# Side-chain changes in a minibinder for MMAB

The target was corrinoid adenosyltransferase MMAB.

Target sequence: MGRGFKQGRGTGDSGKSSLFNNERRWKDDDTFMAIGNTDELSSLLGVCRELAVQDNIPDLIEVLTRLQCCLQDIGAHLATPPQTSEKKKSMTFVDTAMVEWIHAEIDRFGDQLPPIKQFILSGGGALSSHLQYARAVCRRAERSVVPLVRAEEADPQAMKFLNRMSDLLFVLGRYACMRNGNEELTYLRPDTFVNQKWERKKL

Starting binder sequence: MKKTIDEINNFFNESLDEIDESDFDDDDVSEEKVEELAEQQLEKIKAAIEEGLVSKASVQIALFNAQQFFLDLGVDVDFFE

Here is the predicted structure of the unmutated complex.
Amino acid sequence: MGRGFKQGRGTGDSGKSSLFNNERRWKDDDTFMAIGNTDELSSLLGVCRELAVQDNIPDLIEVLTRLQCCLQDIGAHLATPPQTSEKKKSMTFVDTAMVEWIHAEIDRFGDQLPPIKQFILSGGGALSSHLQYARAVCRRAERSVVPLVRAEEADPQAMKFLNRMSDLLFVLGRYACMRNGNEELTYLRPDTFVNQKWERKKL
Amino acid sequence: MKKTIDEINNFFNESLDEIDESDFDDDDVSEEKVEELAEQQLEKIKAAIEEGLVSKASVQIALFNAQQFFLDLGVDVDFFE
Repeated sequence: MGRGFKQGRGTGDSGKSSLFNNERRWKDDDTFMAIGNTDELSSLLGVCRELAVQDNIPDLIEVLTRLQCCLQDIGAHLATPPQTSEKKKSMTFVDTAMVEWIHAEIDRFGDQLPPIKQFILSGGGALSSHLQYARAVCRRAERSVVPLVRAEEADPQAMKFLNRMSDLLFVLGRYACMRNGNEELTYLRPDTFVNQKWERKKL
Repeated sequence: MKKTIDEINNFFNESLDEIDESDFDDDDVSEEKVEELAEQQLEKIKAAIEEGLVSKASVQIALFNAQQFFLDLGVDVDFFE
């Protein structure tokens, strides 16, 4: 691991970075923003996975590991512009089966959950809280991919995967809360506090 | 045939296109119009549920996402009542 640490450091000092096709672009380019957000999401899933290890929830460990692998493939795809050679494109192909897998996992975990009867707040233990945080990070990663798809620089399947993944993370957060025996917190309307009325003010 | 969560989300997003974001930044924003659109979306989701076209998990996610969207806009709706 340390041997690879120094590779590429000199190529980033000018504020430019290389894409897989050897094209150099500015680091704040939409492409590098999407790659960075995807990397951040995968790192946060690593935190969630370690918490699932601590909590001894092996089916969460398995699904989170697979999500990180999918995110690696998504990141590689985002780094491969559409004008890249066919050989390089085939190395970073986005498999549509990933979205089908997420749909199945949403049902597999979601079908074990009690119905939501009130709007819930993020929480329900450290693992559940981090999974809901990961959902928010995932939604930001998806937003950063949108301009690439609109410009035809990324496969729409990558954006669709991130969209469905945020829904899966919501389900997994609820599942972790349930498995750990914690309670879901619900949104409290102003009328249920001390009879105070909250009003939206116009400026 | 069961609808996927993709179809439910697309259905919801198409209805949101009727809401102009500039309307929320102006004193002329009609909270009544936004609430009317929220009620229309809820009725469409309920109709899909009654037809047996969606999974339970997908329905719960769609209702949560819809309520979060409107709560983020300051619209006090309850899709789980």

All structures here were modelled, so every effect on binding is a prediction rather than a measurement.

## Histidine in place of Asp6, leucine in place of Phe24 and Phe80

Asp6 and Phe24 sat in the binder's first helix, and Phe80 in its tail loop. Their contacts were unknown because the starting design could not be placed reliably on the target. The predicted effect was negative. This variant's placement was also uncertain, leaving no contacts to explain the result, and the starting sequence remained the working design.

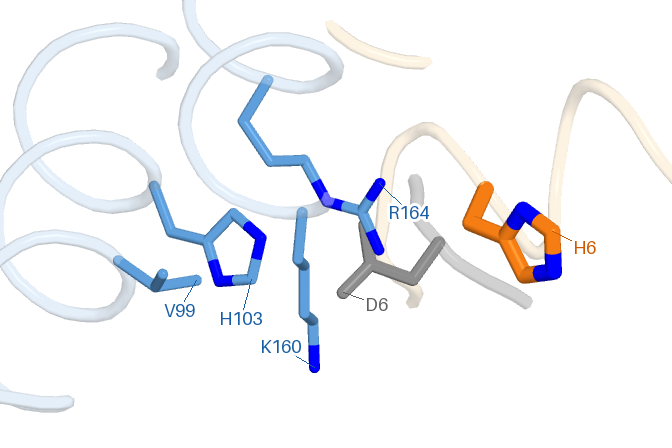
Histidine (orange) in place of Asp6 (gray), with target Val99, His103, Lys160 and Arg164 in blue. Here and below, any dashes link polar atoms that lie close in one sampled model; the text goes by what most predictions agree on, which may be fewer bonds.

## Isoleucine in place of Asn65, histidine in place of Leu71

Both residues belonged to the binder's third helix and had no assignable partners. The modelled interaction got weaker. Again there was no dependable binding position to interpret, and the changes were dropped.

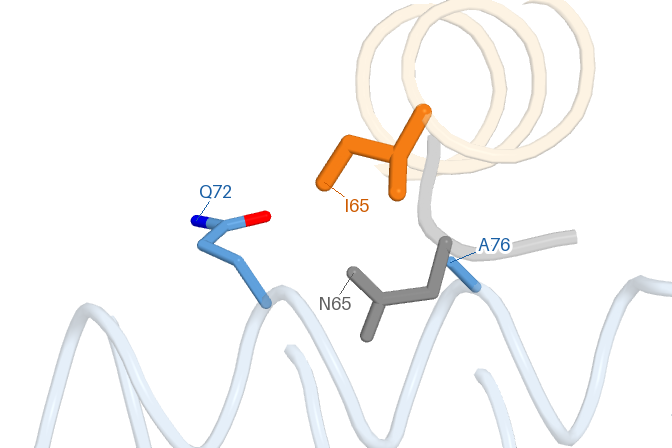
Isoleucine in place of Asn65 near target Gln72 and Ala76, with the old binder overlaid on the new pose.

## Glutamate in place of Asp6 and Gln68, asparagine in place of Ser58

This variant altered the first helix at position 6 and the third at 58 and 68, where the original contacts were likewise unknown. It was predicted to improve binding greatly and became the working design.

The binder now took up a defined position. Its Glu6 formed a salt bridge with target Lys160, and Asn58 hydrogen-bonded to target Arg164. Glu68 lay against target Phe119 and paired with target Arg135 and Arg139. Acidic side chains long enough to reach these basic residues probably helped anchor the binder, though no single change could be credited.

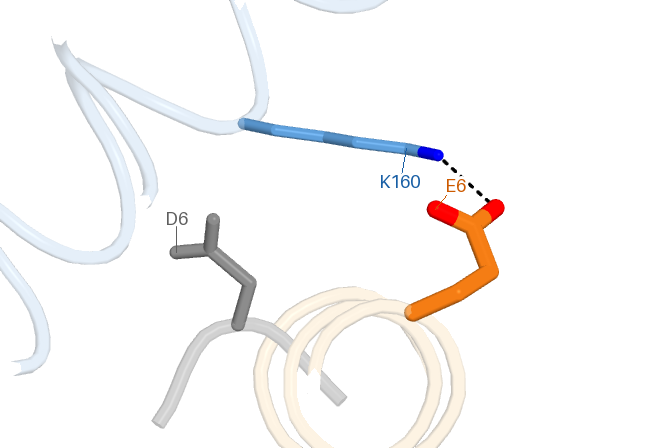
Glutamate in place of Asp6 beside target Lys160, with the old binder overlaid on the new pose.

## Valine in place of Asp23, isoleucine in place of Val54

Neither Asp23, in the first helix, nor Val54, in the loop before the third, made lasting contact with the target. The predicted effect was positive, and both changes were kept. The new residues also lacked regular partners, so contacts did not explain the gain. An effect on the binder's own fold was one possibility.

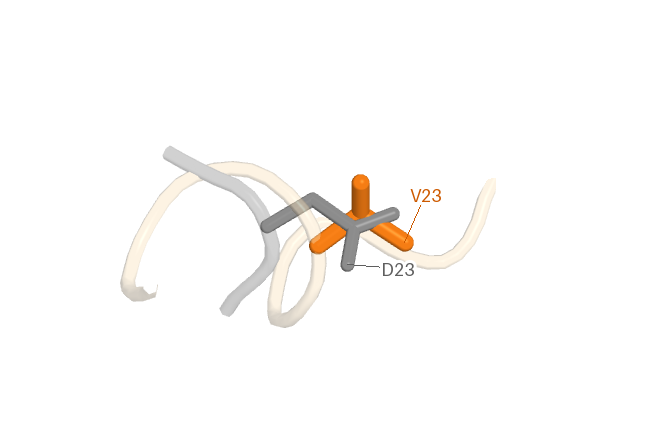
Valine in place of Asp23, with no target residue near enough to draw.

## Lysine in place of Glu68, tyrosine in place of Phe80

Binder Glu68 had paired with target Arg135 and Arg139, while Phe80 rested on the target loop of Ile116, Lys117 and Gln118. Together the changes were predicted to impair binding, and neither was retained.

Lys68 still touched target Phe119 but brought a positive charge close to Arg135. Tyr80 added contact with Phe119, while binder Phe64 lost target Ile120. Exchanging attraction for repulsion at position 68 seemed the likeliest cause.

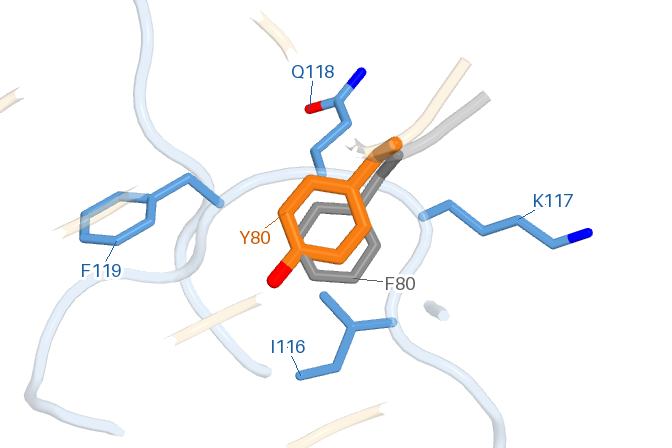
Tyrosine in place of Phe80, with target Ile116 through Phe119.

## Proline in place of Asn65, methionine in place of Leu71, tyrosine in place of Phe80

In the working design, Asn65 hydrogen-bonded to target Arg135 and Asp167, Leu71 lay against target Phe119 and Tyr187, and Phe80 met the target loop. The modelled interaction became much weaker, and the variant could not be positioned with confidence. Proline lacks both asparagine's polar side chain and a backbone amide hydrogen, so it may have removed useful bonds while distorting the third helix.

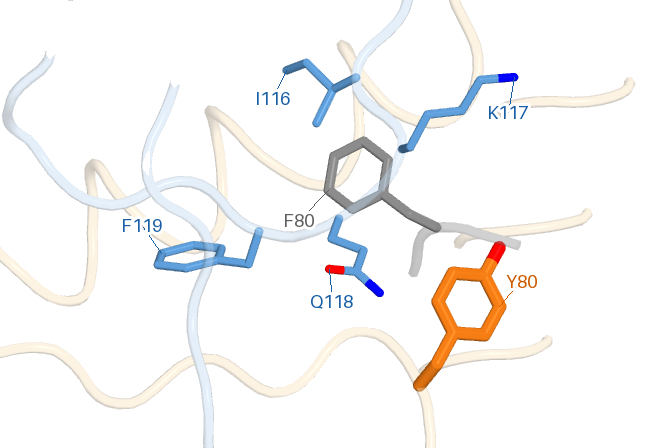
Tyrosine in place of Phe80, overlaid on the earlier pose beside target Ile116 through Phe119.

## Isoleucine in place of Lys56, aspartate in place of Glu68

On the third helix, Lys56 only grazed target Asp111, whereas Glu68 engaged target Phe119, Arg135 and Arg139. This pair was predicted to be very harmful.

Ile56 had no consistent partner. Asp68 kept Phe119 and Arg135 but lost Arg139, and binder Glu6 parted from target Lys160. New contacts elsewhere, including binder Asn58 with target Asp107, did not compensate. Aspartate is one carbon shorter than glutamate, suggesting that reach mattered as well as charge.

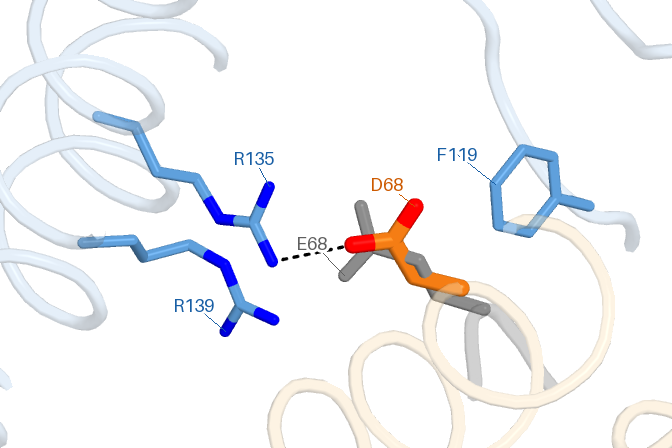
Aspartate in place of Glu68, with target Phe119, Arg135 and Arg139.

## Tyrosine in place of Asn9, methionine in place of Phe64

Asn9, in the first helix, brushed target His103 and Arg164. Phe64, in the third, nestled against target Phe119, Ile120 and Phe170. The changes had a negative predicted effect.

Tyr9 reached target Lys160 and Asn163, and Met64 added target Ile116 to the old contacts. However, the binder shifted, and its Asn65 lost the hydrogen bonds to target Arg135 and Asp167. The extra packing apparently did not repay that loss.

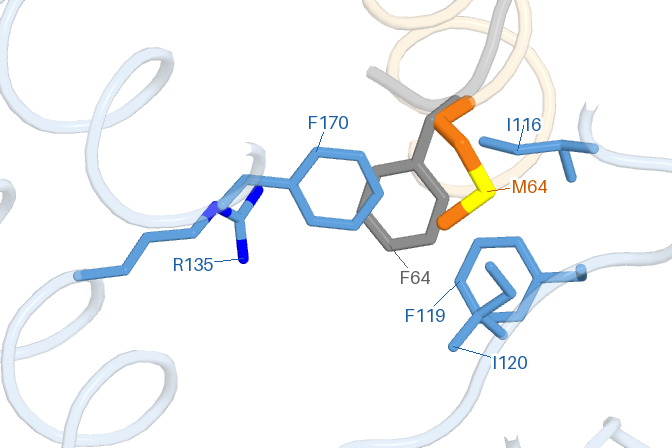
Methionine in place of Phe64, with target Ile116, Phe119, Ile120 and Phe170.

## Glycine in place of Asn58, leucine in place of Phe80

Binder Asn58 had bonded to target Arg164, and Phe80 had covered target Ile116 through Gln118. Predicted binding was severely impaired, and no reliable arrangement of the complex emerged. Glycine offers no side-chain hydrogen bond and tends to loosen helices, while leucine has less surface than phenylalanine. Either could have contributed.

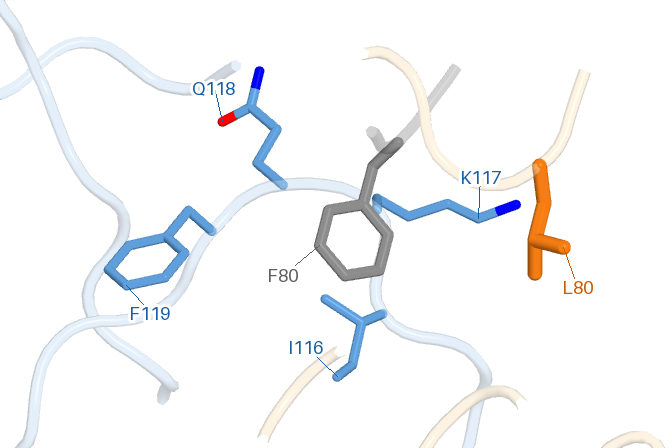
Leucine in place of Phe80, overlaid on the earlier pose beside target Ile116 through Phe119.

## Valine in place of Ile5, lysine in place of Glu6, methionine in place of Phe64

Early in the first helix, Ile5 touched target His103 and Glu6 paired with target Lys160. Phe64 occupied the hydrophobic patch around target Phe170. The predicted effect was strongly negative.

Val5 lost its contact, and Lys6 paired with target Glu100 instead. Because Met64 kept phenylalanine's partners, the altered anchoring of the first helix was a plausible cause, although methionine may also have fitted less well.

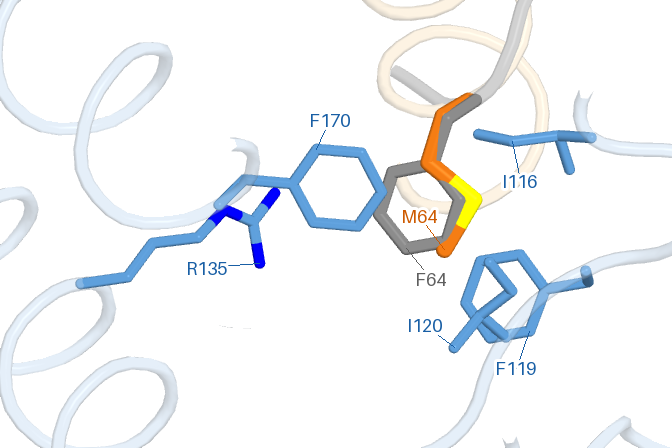
Methionine in place of Phe64, among target Ile116, Phe119, Ile120, Arg135 and Phe170.

## Glutamate in place of Ile5, glycine in place of Phe64, glutamine in place of Asn65

These binder residues had engaged, respectively, target His103, the hydrophobic patch, and target Arg135 with Asp167. The modelled interaction weakened sharply, and the binder's position became uncertain. Removing the Phe64 ring probably left the patch uncovered, but its share could not be separated from the new charge at 5 or the longer amide at 65.

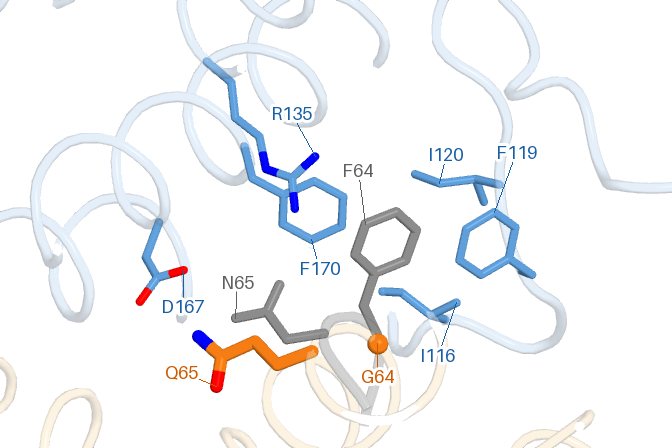
Glycine in place of Phe64 and glutamine in place of Asn65, overlaid on the earlier pose near target Phe119, Arg135, Asp167 and Phe170.

## Valine in place of Glu6, isoleucine in place of Phe80

Glu6 had supplied the salt bridge to target Lys160, and Phe80 the packing along the target loop. Replacing them was predicted to be highly harmful. Val6 leaned on target His103, Ile80 no longer reached target Gln118, and the binder moved. Losing contacts near both ends of its chain may have let it slip.

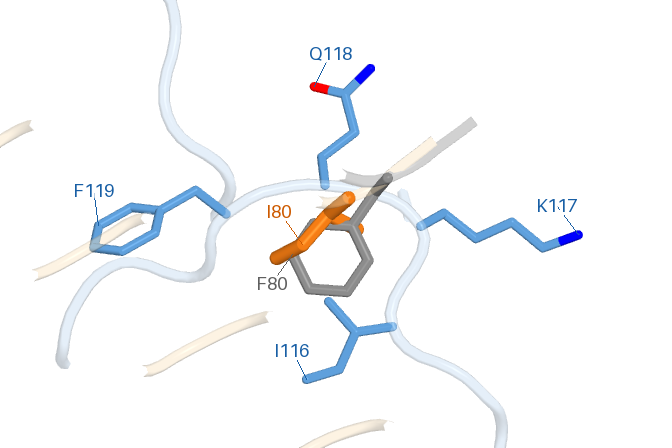
Isoleucine in place of Phe80, with target Ile116 through Phe119.

## Tyrosine in place of Asn9, Lys56 and Gln60

Binder Asn9 and Lys56 made only glancing contacts, but Gln60, in the third helix, lay on target Pro115 and hydrogen-bonded to the backbone of target Ile116. The variant was predicted to impair binding greatly. It had no trustworthy placement, perhaps because the bulky rings crowded the interface or removed that backbone bond.

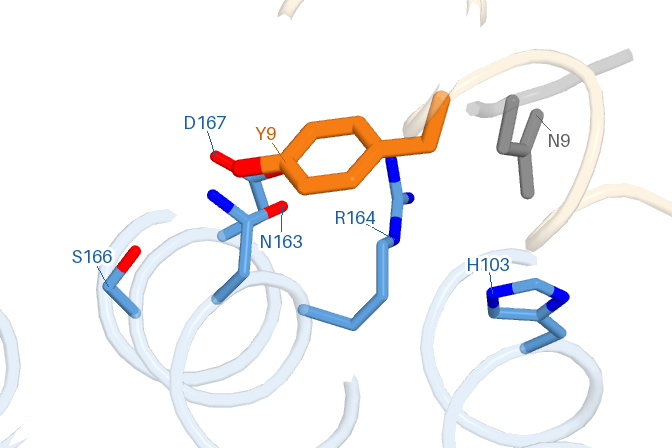
Tyrosine in place of Asn9, overlaid on the earlier pose near target His103, Asn163 and Arg164.

## Aspartate in place of Asn10, phenylalanine in place of Ala62

Asn10, in the first helix, and Ala62, in the third, had no persistent target partners. The modelled interaction got stronger, and both changes entered the working design.

Asp10 joined Glu6 in pairing with target Lys160. Binder Asn9 also gained a hydrogen bond to target Asn163, and Phe64 reached target Ile116. The added charge pairing was a likely contributor, though Phe62, which made no steady contact, might have helped indirectly.

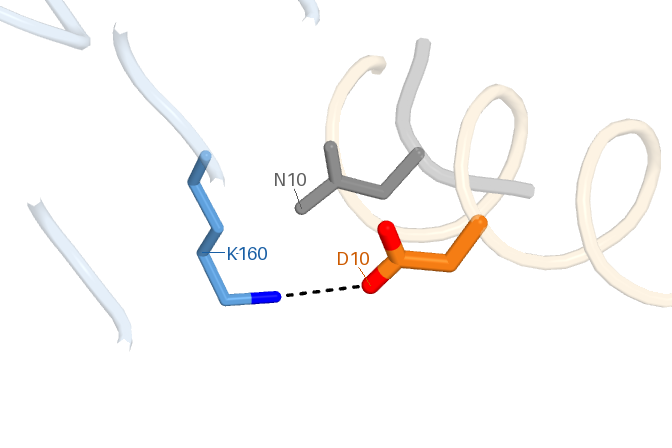
Aspartate in place of Asn10, with target Lys160.

## Glutamate in place of Ala47, valine in place of Ile61

Ala47, in the second helix, did not engage the target, while Ile61, in the third, pressed against target Asp167 and Val171. A large negative effect was predicted. Val61 kept Asp167 but lost Val171, suggesting that trimming even one carbon loosened the fit. Glu47 found no partner, but could have affected the binder's fold.

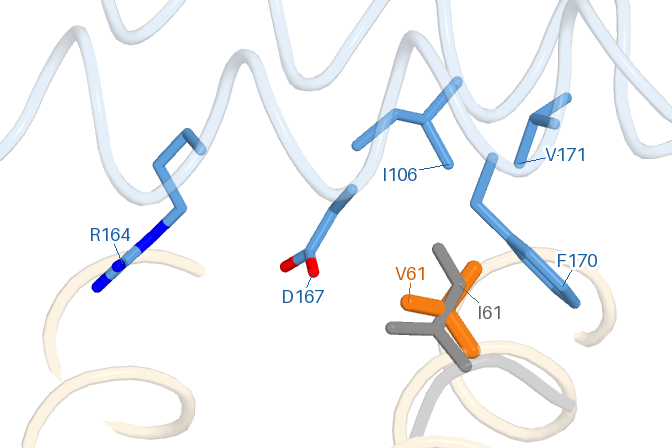
Valine in place of Ile61, with target Ile106, Asp167, Phe170 and Val171.

## Proline in place of Ile5, arginine in place of Asn65, glutamine in place of Glu68

Ile5 had touched target His103, while Asn65 and Glu68 formed a polar network with target Arg135, Arg139 and Asp167. These changes made the modelled interaction far weaker.

Pro5 retained His103, and Arg65 formed a salt bridge with Asp167 but lost the bond to Arg135. Neutral Gln68 kept only its packing on target Phe119, and binder Asp10 separated from target Lys160. The new ion pair probably could not replace the network it accompanied the loss of.

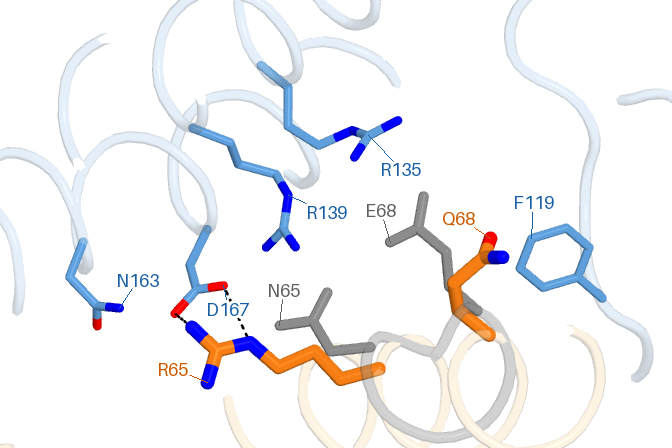
Arginine in place of Asn65 and glutamine in place of Glu68, with target Phe119, Arg135, Arg139 and Asp167.

## Lysine in place of Ile61, tyrosine in place of Gln67

Along the third helix, Ile61 met target Asp167 and Val171, and Gln67 met target Phe119. The pair was predicted to harm binding severely, and the binder could no longer be placed reliably. Despite the nearby Asp167, putting a charge into largely hydrophobic surroundings may have been costly, as may the bulk of Tyr67.

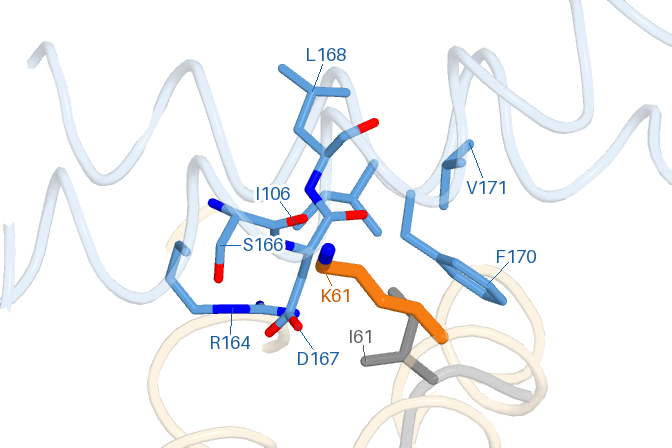
Lysine in place of Ile61, overlaid on the earlier pose near target Ile106, Asp167, Phe170 and Val171.

## Methionine in place of Ile5, glutamine in place of Val77, tyrosine in place of Phe80

Ile5 rested on target His103. In the binder's tail, Val77 had no regular partner and Phe80 lay along target Ile116 through Gln118. The predicted effect was strongly negative.

Gln77 formed a backbone hydrogen bond with target Phe119, Met5 added target Arg164, and Tyr80 exchanged Gln118 for Phe119. Meanwhile the binder shifted, and its Asn9, Asp10 and Asn58 lost their bonds to target Asn163, Lys160 and Arg164, respectively. Those losses probably outweighed the gains.

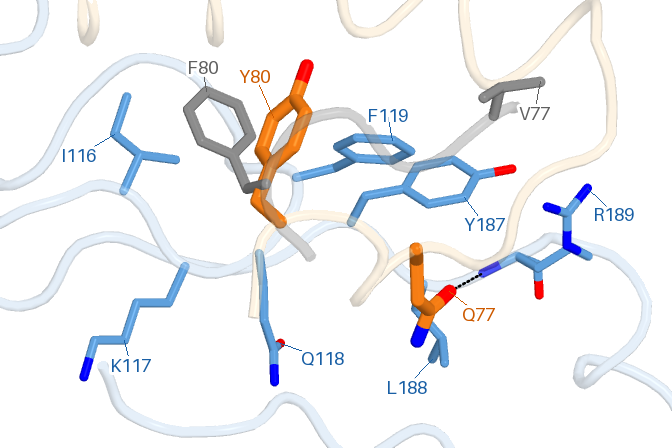
Tyrosine in place of Phe80 and glutamine in place of Val77, with target Ile116 through Phe119 and Tyr187 through Arg189.

## The resulting design

The best design carried Glu6, Asp10, Val23, Ile54, Asn58, Phe62 and Glu68. Its interface was modelled with confidence, and its predicted binding was far better than at the start.

Final sequence: MKKTIEEINDFFNESLDEIDESVFDDDDVSEEKVEELAEQQLEKIKAAIEEGLISKANVQIFLFNAQEFFLDLGVDVDFFE

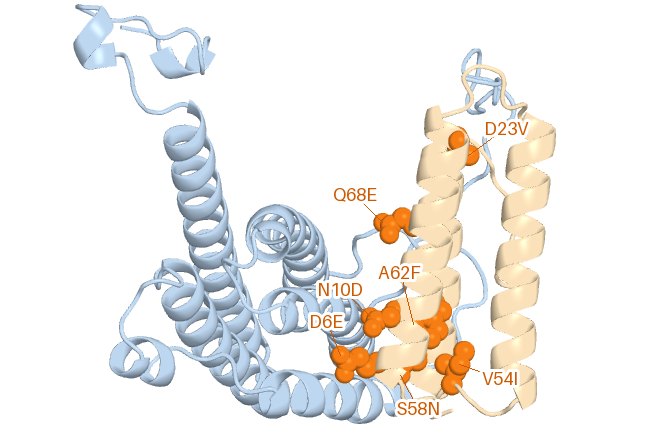
The final complex, with the target pale blue, the binder pale orange and the changed side chains as orange spheres.

## What MMAB wants from a binder

The predictions favored a third helix combining hydrophobic packing with well-placed polar groups. Isoleucine at 61 reached target Val171, and phenylalanine at 64 covered target Ile116, Phe119, Ile120 and Phe170. Asparagine suited 58, facing target Arg164, and 65, facing target Arg135 and Asp167. At 68, glutamate had the charge and length to engage target Arg135 and Arg139.

Around this core, the predictions favored acidic residues at 6 and 10 for target Lys160, isoleucine at 5 for target His103, and glutamine at 60 and phenylalanine at 80 along the target loop around Ile116.

They disfavored positive charge at 6, 61, 65 or 68, smaller side chains at packing positions, proline or glycine in the third helix, and new contacts gained at the expense of established polar bonds. Because every variant combined changes, each single-position preference remained an inference.